# Mutating a nanobody against a Puccinia CipC-like protein

The starting design is a nanobody that rests mainly on its CDR2 loop against a largely helical face of the target, a CipC-like antibiotic response protein from Puccinia. Its structures and binding outcomes, however plausible, are all computed rather than measured.

Target: MGFFDHESEERKQYEDFNDFAPIREHKSKISHELISGAAAYEAAKSWEDHKKRNGEPEDHAKAKEIAAGIAGAFVDRMVETHGLDYIDREKAKREARERVESAIDSNGY

Starting nanobody: QVQLQESGGGLVQPGGSLRLSCAASGTIANIKYMGWYRQAPGKERELVASIARHGYTIYAESVEGRFTISRDNVKNTLYLQMNSLKPEDTAMYYCRDFDNNSWGQGTQVTVSS

Structure prediction before any mutation:
Amino acid sequence: MGFFDHESEERKQYEDFNDFAPIREHKSKISHELISGAAAYEAAKSWEDHKKRNGEPEDHAKAKEIAAGIAGAFVDRMVETHGLDYIDREKAKREARERVESAIDSNGY
Amino acid sequence: QVQLQESGGGLVQPGGSLRLSCAASGTIANIKYMGWYRQAPGKERELVASIARHGYTIYAESVEGRFTISRDNVKNTLYLQMNSLKPEDTAMYYCRDFDNNSWGQGTQVTVSS
Repeated sequence: MGFFDHESEERKQYEDFNDFAPIREHKSKISHELISGAAAYEAAKSWEDHKKRNGEPEDHAKAKEIAAGIAGAFVDRMVETHGLDYIDREKAKREARERVESAIDSNGY
Repeated sequence: QVQLQESGGGLVQPGGSLRLSCAASGTIANIKYMGWYRQAPGKERELVASIARHGYTIYAESVEGRFTISRDNVKNTLYLQMNSLKPEDTAMYYCRDFDNNSWGQGTQVTVSS
């Protein structure tokens, strides 16, 4: 499960990113929006695994803090793994954090 | 194995429009990404546009804003809408299925005043 279902923009962006990012002909055309959605999706999945192992966080703010940190780390990994040096990394991180935080807000803790 | 056949090419004046079609012999819904390439005489084949499974698109800089790639998974057809055509767009246009590395036979586009 997770915060993003199969119709979510984040899941679609994750799948399209993974299909496109390894292709040399496509590399220079990957947008920070695609990266931010893909990272938010992976962060949500990673956050669900964190909850299964460690239980629910103390409060809503802590849940968002943990998930946002995970989202930022995935942006870094995606940029480094695929050599996307032209991407504004901080903008992509900010957007990824906002998307996962918004999803946590929508699911109500 | 999916077979691809392009159509819609032709002779057109500068500023005109054409819509290329690439009909597939089977379902394209699960194909991760498809694209259009072109090859002008004396040049190497180059990527024109590509579209991912969920609709993320990319375009060569030379065609951005003028061409639109799309896919219709019900009709199993890939399209390239070409507007504001220029003589530099003259080439043989090929459809490609990246998953199977399959190509169509090509359709000629000629832009001449």

Numbering runs sequentially along each chain, without an antibody scheme. Binder Lys32, Arg53 and His54 face an acidic stretch of target helix comprising Glu15, Asp16 and Asp19. Binder Tyr33, Ala52, Tyr56 and Ile58 gather around target Phe20, while binder Ser50 meets target His26, and binder Tyr37 and Arg96 reach target Glu25.

## Tyrosine 56 to glutamate

Changing binder tyrosine 56 to glutamate seems to hurt predicted binding. Glutamate still lies against target Asp16, Phe20 and Leu34, but loses tyrosine's hydrogen bonds to the backbone of target Lys29 and Ser31. Binder Tyr59 also releases Lys29, so this target loop is probably less well anchored.

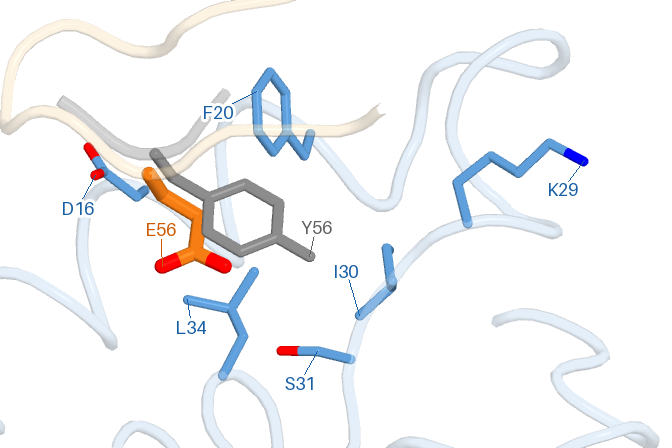
Tyrosine 56 to glutamate near target Asp16, Phe20, Lys29 and Ser31, with the old side chain gray, the new orange and target residues blue. These views use one predicted model apiece and draw its polar contacts as dashes; some don't hold up in repeat predictions, and the text doesn't count them.

## Arginine 96 to tyrosine

Mutating arginine 96, in CDR3, to tyrosine leaves the modelled grip about as it was. The salt bridge to target Glu25 disappears and tyrosine finds no lasting partner, suggesting that the bridge contributes little overall.

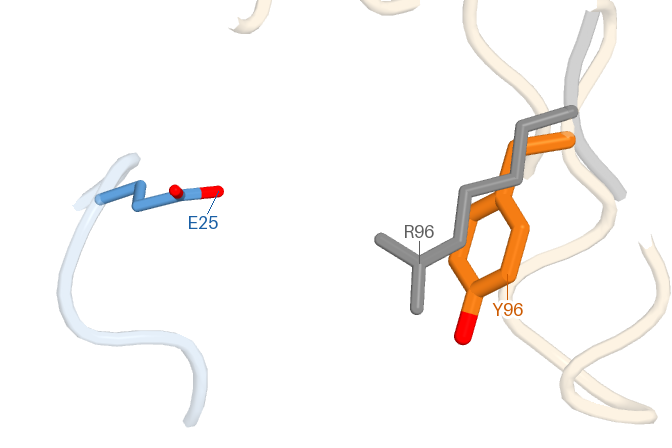
Arginine 96 to tyrosine, with target Glu25.

## Histidine 54 to glutamate

Predicted affinity falls sharply when histidine 54 becomes glutamate. Histidine lies against target Lys12, Glu15 and Asp16, hydrogen-bonding to Glu15 and, through backbone, to Asp16. The variant has no reliable placement; losing that fit is a likely cause, perhaps compounded by charge repulsion.

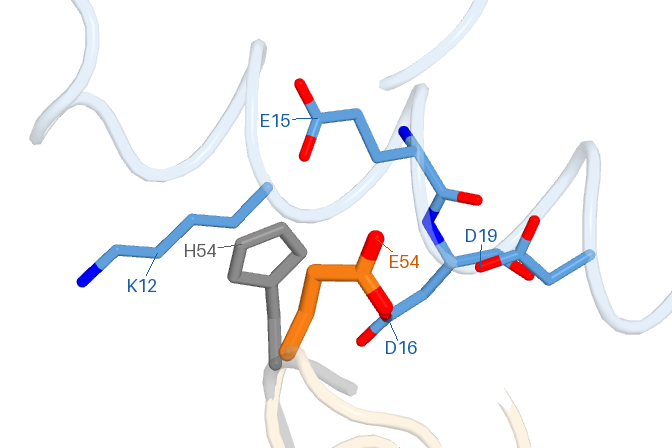
Histidine 54 to glutamate, overlaid on the earlier pose, with target Lys12, Glu15, Asp16 and Asp19.

## Histidine 54 to asparagine

For histidine 54 to asparagine, the prediction is that binding is far down. Again the binder cannot be docked convincingly. Asparagine is neutral and can hydrogen-bond, so the ring's shape and reach appear to matter beyond charge alone.

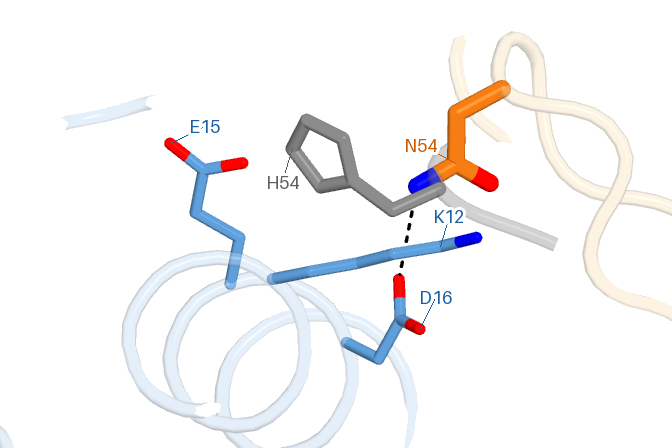
Histidine 54 to asparagine, with target Lys12, Glu15 and Asp16.

## Serine 50 to alanine

Should serine 50 become alanine, the target is expected to be held about equally tightly. Serine's hydrogen bond and contact with target His26 go. Binder Leu47 now touches His26, and binder Gly55 gains a backbone hydrogen bond to target Asp16, which may compensate.

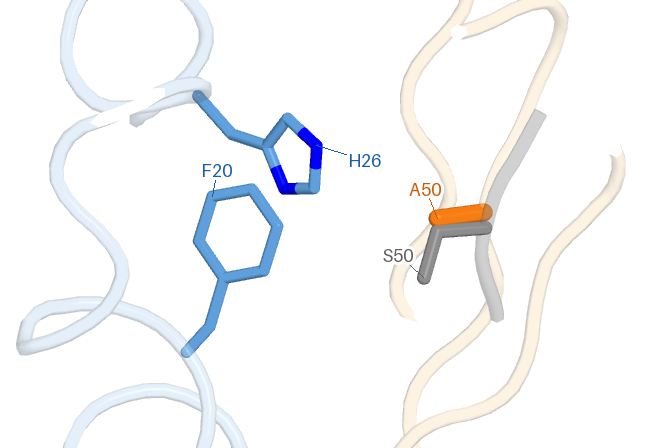
Serine 50 to alanine, with target Phe20 and His26.

## Arginine 53 to leucine

Replacing arginine 53 with leucine seems very damaging to predicted binding. Leucine cannot make arginine's salt bridge to target Asp19, and no dependable pose emerges. This charge pair probably helps position CDR2 on the acidic helix.

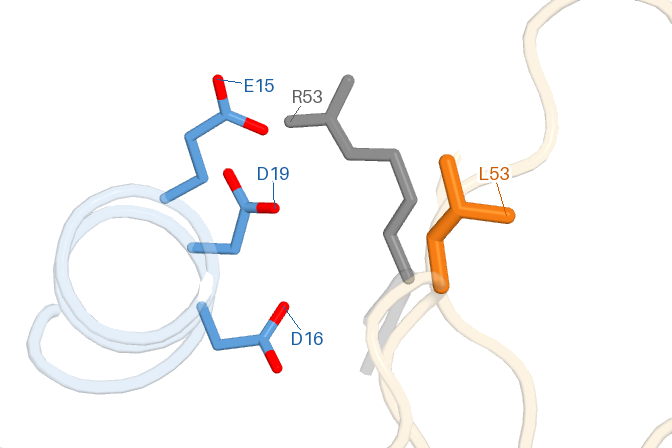
Arginine 53 to leucine, overlaid on the earlier pose, with target Glu15, Asp16 and Asp19.

## Tyrosine 56 to phenylalanine

Mutating tyrosine 56 to phenylalanine loosens the modelled grip, and the pose becomes uncertain. Only the hydroxyl is removed, which again implicates its hydrogen bonds to the backbone of target Lys29 and Ser31.

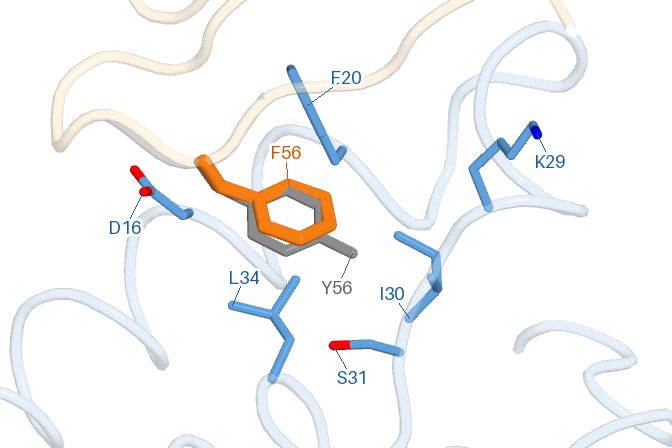
Tyrosine 56 to phenylalanine, with target Asp16, Phe20, Lys29, Ser31 and Leu34.

## Histidine 54 to aspartate

With histidine 54 changed to aspartate, predicted affinity drops steeply. No trustworthy pose is found. Aspartate lacks the ring that fits against the target helix, and would bring another negative charge near target Glu15 and Asp16.

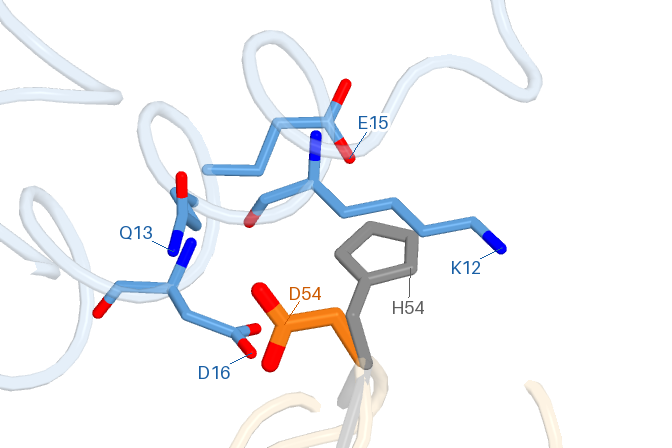
Histidine 54 to aspartate, overlaid on the earlier pose, with target Lys12, Gln13, Glu15 and Asp16.

## Arginine 96 to asparagine

The call for arginine 96 to asparagine is that predicted binding is up, making this the running best. Asparagine makes no persistent target contact, and both the salt bridge and binder Tyr37's hydrogen bond to target Glu25 vanish. The contacts do not explain the gain, especially as tyrosine also removed the bridge without benefit.

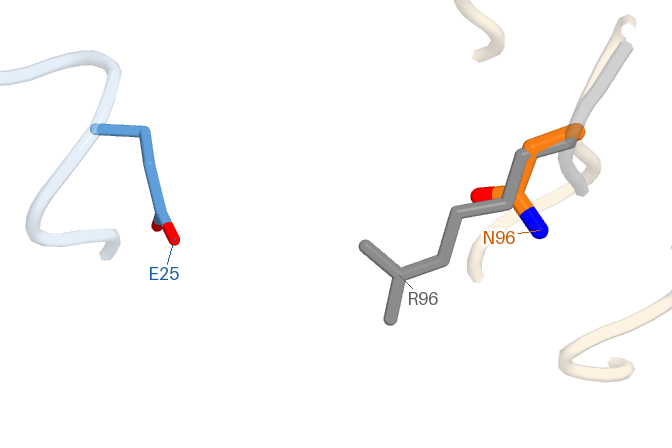
Arginine 96 to asparagine, with target Glu25.

## Alanine 52 to serine

If alanine 52 becomes serine, now alongside Asn96, the target is predicted to be held more weakly. Serine keeps alanine's contact with target Phe20 and hydrogen-bonds to target Asp16, while binder Arg53 gains a salt bridge to target Glu15. However, binder His54 and Tyr56 lose their backbone hydrogen bonds to Asp16, apparently a poor trade.

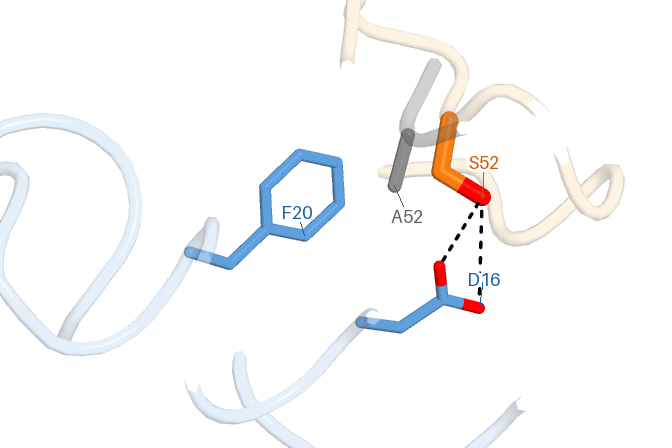
Alanine 52 to serine, with target Asp16 and Phe20.

## Tyrosine 33 to methionine

Changing tyrosine 33, in CDR1, to methionine appears to hurt predicted binding. Both side chains touch target Phe20, Ile23 and His26, and binder Phe98 gains contact with His26. These contacts offer no clear reason, though methionine's flexibility may carry a cost.

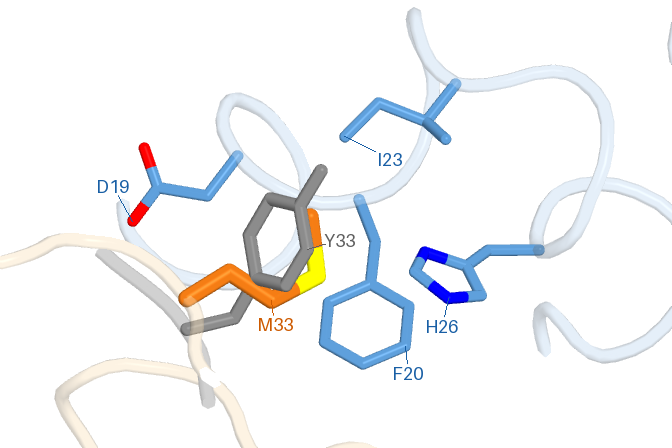
Tyrosine 33 to methionine, with target Asp19, Phe20, Ile23 and His26.

## Serine 50 to histidine

Mutating serine 50 to histidine tightens the modelled grip, and His50 joins Asn96 in the running best. Histidine retains the hydrogen bond to target His26 and also reaches target Phe20, while binder Tyr33 gives up its His26 contact. Since alanine changed little, the benefit probably comes from filling space between the two target rings.

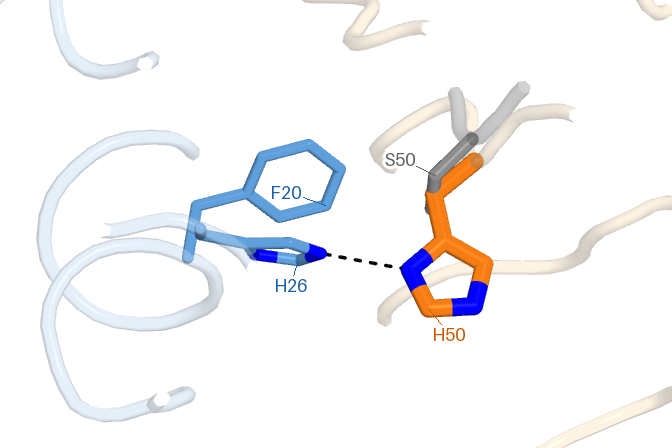
Serine 50 to histidine, with target Phe20 and His26.

## Tyrosine 56 to arginine

The tyrosine 56 to arginine variant has much lower predicted affinity. In the running best, tyrosine also lies against target Ile30 and Ser31. Arginine gives no settled pose, and presumably cannot reproduce the combination of a flat ring and a well-placed hydroxyl.

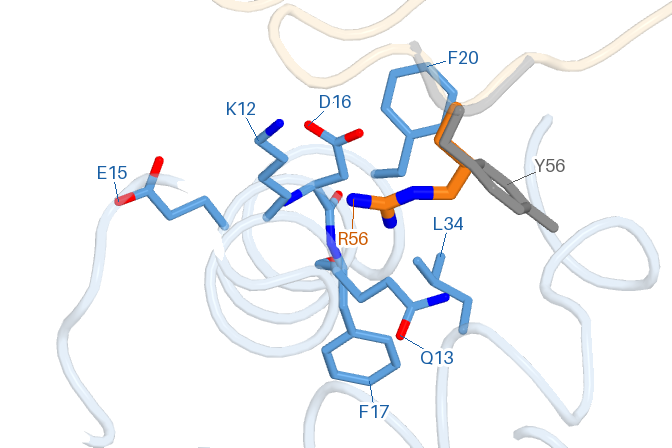
Tyrosine 56 to arginine, overlaid on the earlier pose, with target Asp16, Phe17, Phe20 and Leu34.

## Isoleucine 51 to phenylalanine

For isoleucine 51 to phenylalanine, computed binding is far down. Either residue only grazes target Phe20, but the neighbors rearrange. Binder Lys32 leaves target Asp19, binder Tyr33 shifts from target Ile23 to Asp19, and binder Tyr37 replaces His50 in hydrogen-bonding to target His26. The bulkier ring may distort the binding surface from behind.

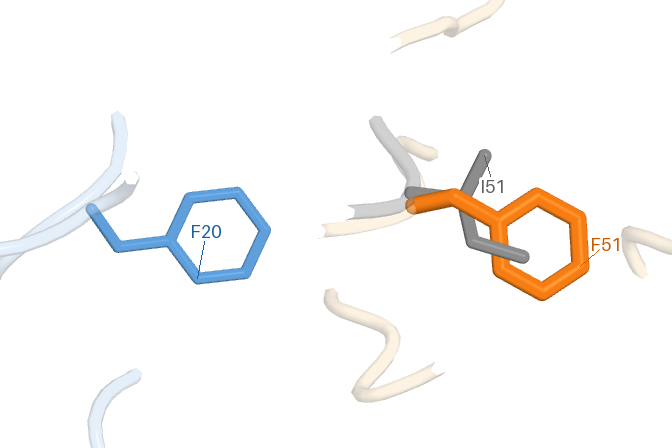
Isoleucine 51 to phenylalanine, with target Phe20.

## Histidine 54 to glycine

Should histidine 54 become glycine, the target is expected to be held far more weakly. The binder's placement is again unresolved. Glycine adds neither charge nor bulk, so losing histidine's contacts with target Lys12, Glu15 and Asp16 is the likeliest common cause at this position.

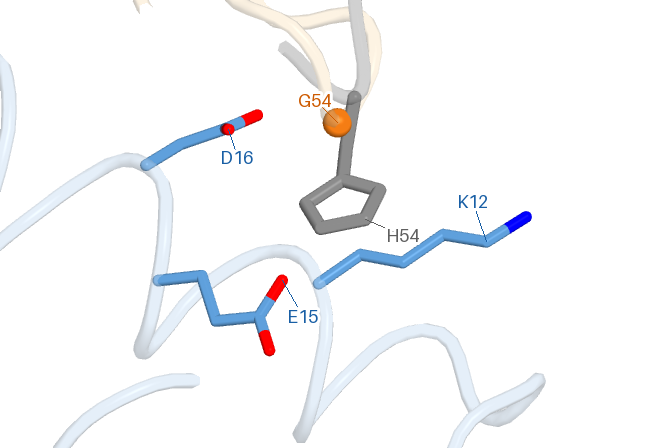
Histidine 54 to glycine, with target Lys12, Glu15 and Asp16.

## Lysine 32 to asparagine

Replacing lysine 32 with asparagine seems to hurt predicted binding badly. Lysine rests against target Asp19, and without it no convincing pose is found. Its length and positive charge probably suit this acidic surface, even without a salt bridge.

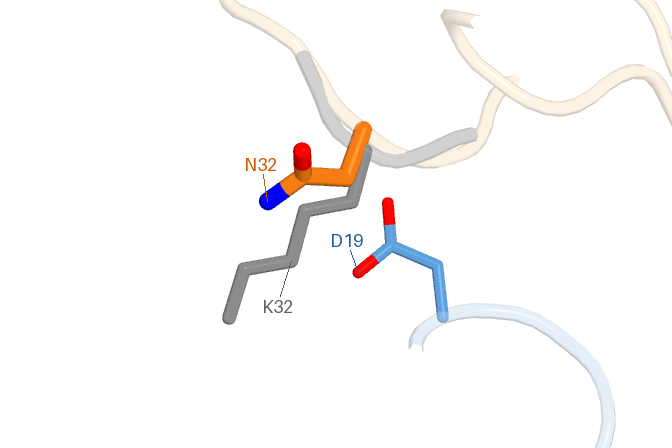
Lysine 32 to asparagine, overlaid on the earlier pose, with target Asp19.

## Tyrosine 33 to leucine

Mutating tyrosine 33 to leucine keeps the modelled grip roughly unchanged. Leucine preserves contact with target Phe20 and Ile23 and adds target His26. Binder Phe98 reaches Ile23, but binder His50 loses Phe20, so gains and losses may cancel.

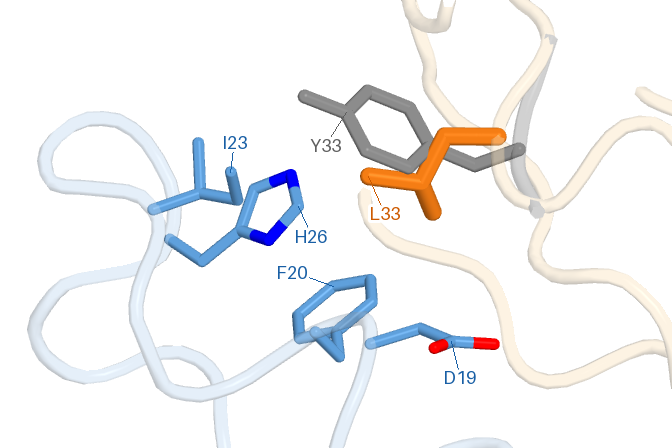
Tyrosine 33 to leucine, with target Asp19, Phe20, Ile23 and His26.

## Tyrosine 33 to isoleucine

Predicted affinity rises when tyrosine 33 becomes isoleucine, and the mutation is kept. Isoleucine holds target Phe20 and Ile23, and binder Phe98 again reaches Ile23, this time without binder His50 losing Phe20. Its compact, branched shape may fit better than leucine or methionine.

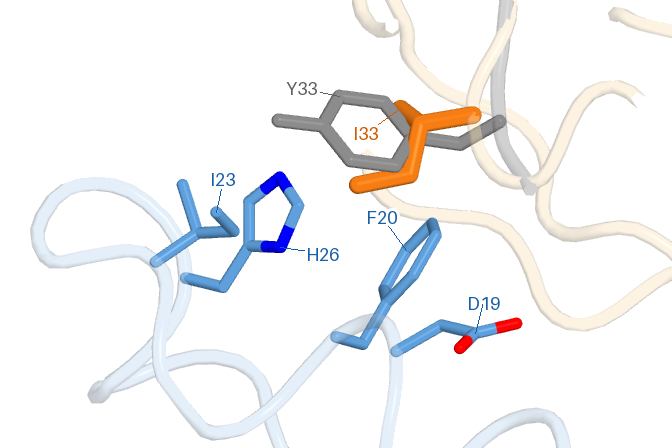
Tyrosine 33 to isoleucine, with target Asp19, Phe20, Ile23 and His26.

## What this target wants

The best design overall combines Ile33, His50 and Asn96, and is predicted to bind far better than the start, with a confidently modelled interface.

Final nanobody: QVQLQESGGGLVQPGGSLRLSCAASGTIANIKIMGWYRQAPGKERELVAHIARHGYTIYAESVEGRFTISRDNVKNTLYLQMNSLKPEDTAMYYCNDFDNNSWGQGTQVTVSS

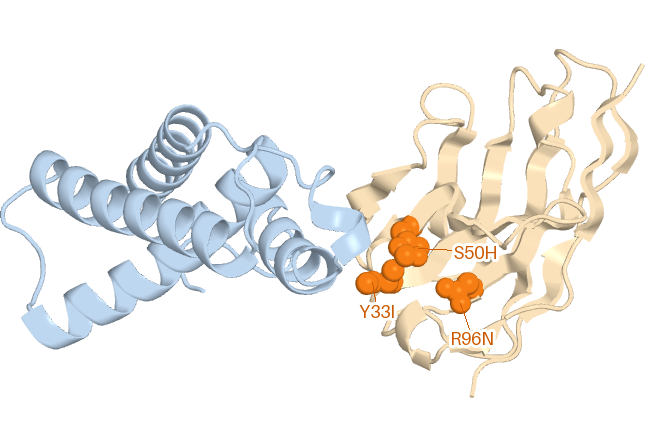
The final complex, with the target pale blue, the binder pale orange and the changed side chains as orange spheres.

Along the target's acidic helix, the predictions favor long, positive binder side chains at 32 and 53 facing Asp19, and histidine at 54 against Lys12, Glu15 and Asp16. Around target Phe20, they favor isoleucine at 33, a small alanine at 52, and histidine at 50 reaching across to target His26. Binder Ile58 and Phe98 add contacts here, though neither was varied. Tyrosine is preferred at 56, where its ring meets Phe20 and Leu34 and its hydroxyl ties down the target's loop backbone.

The predictions disfavor replacing His54 or Tyr56, removing the positive charges at 32 or 53, or introducing phenylalanine at 51, serine at 52 or methionine at 33. Target Glu25 appears dispensable, and asparagine is favored at binder position 96 despite making no steady contact.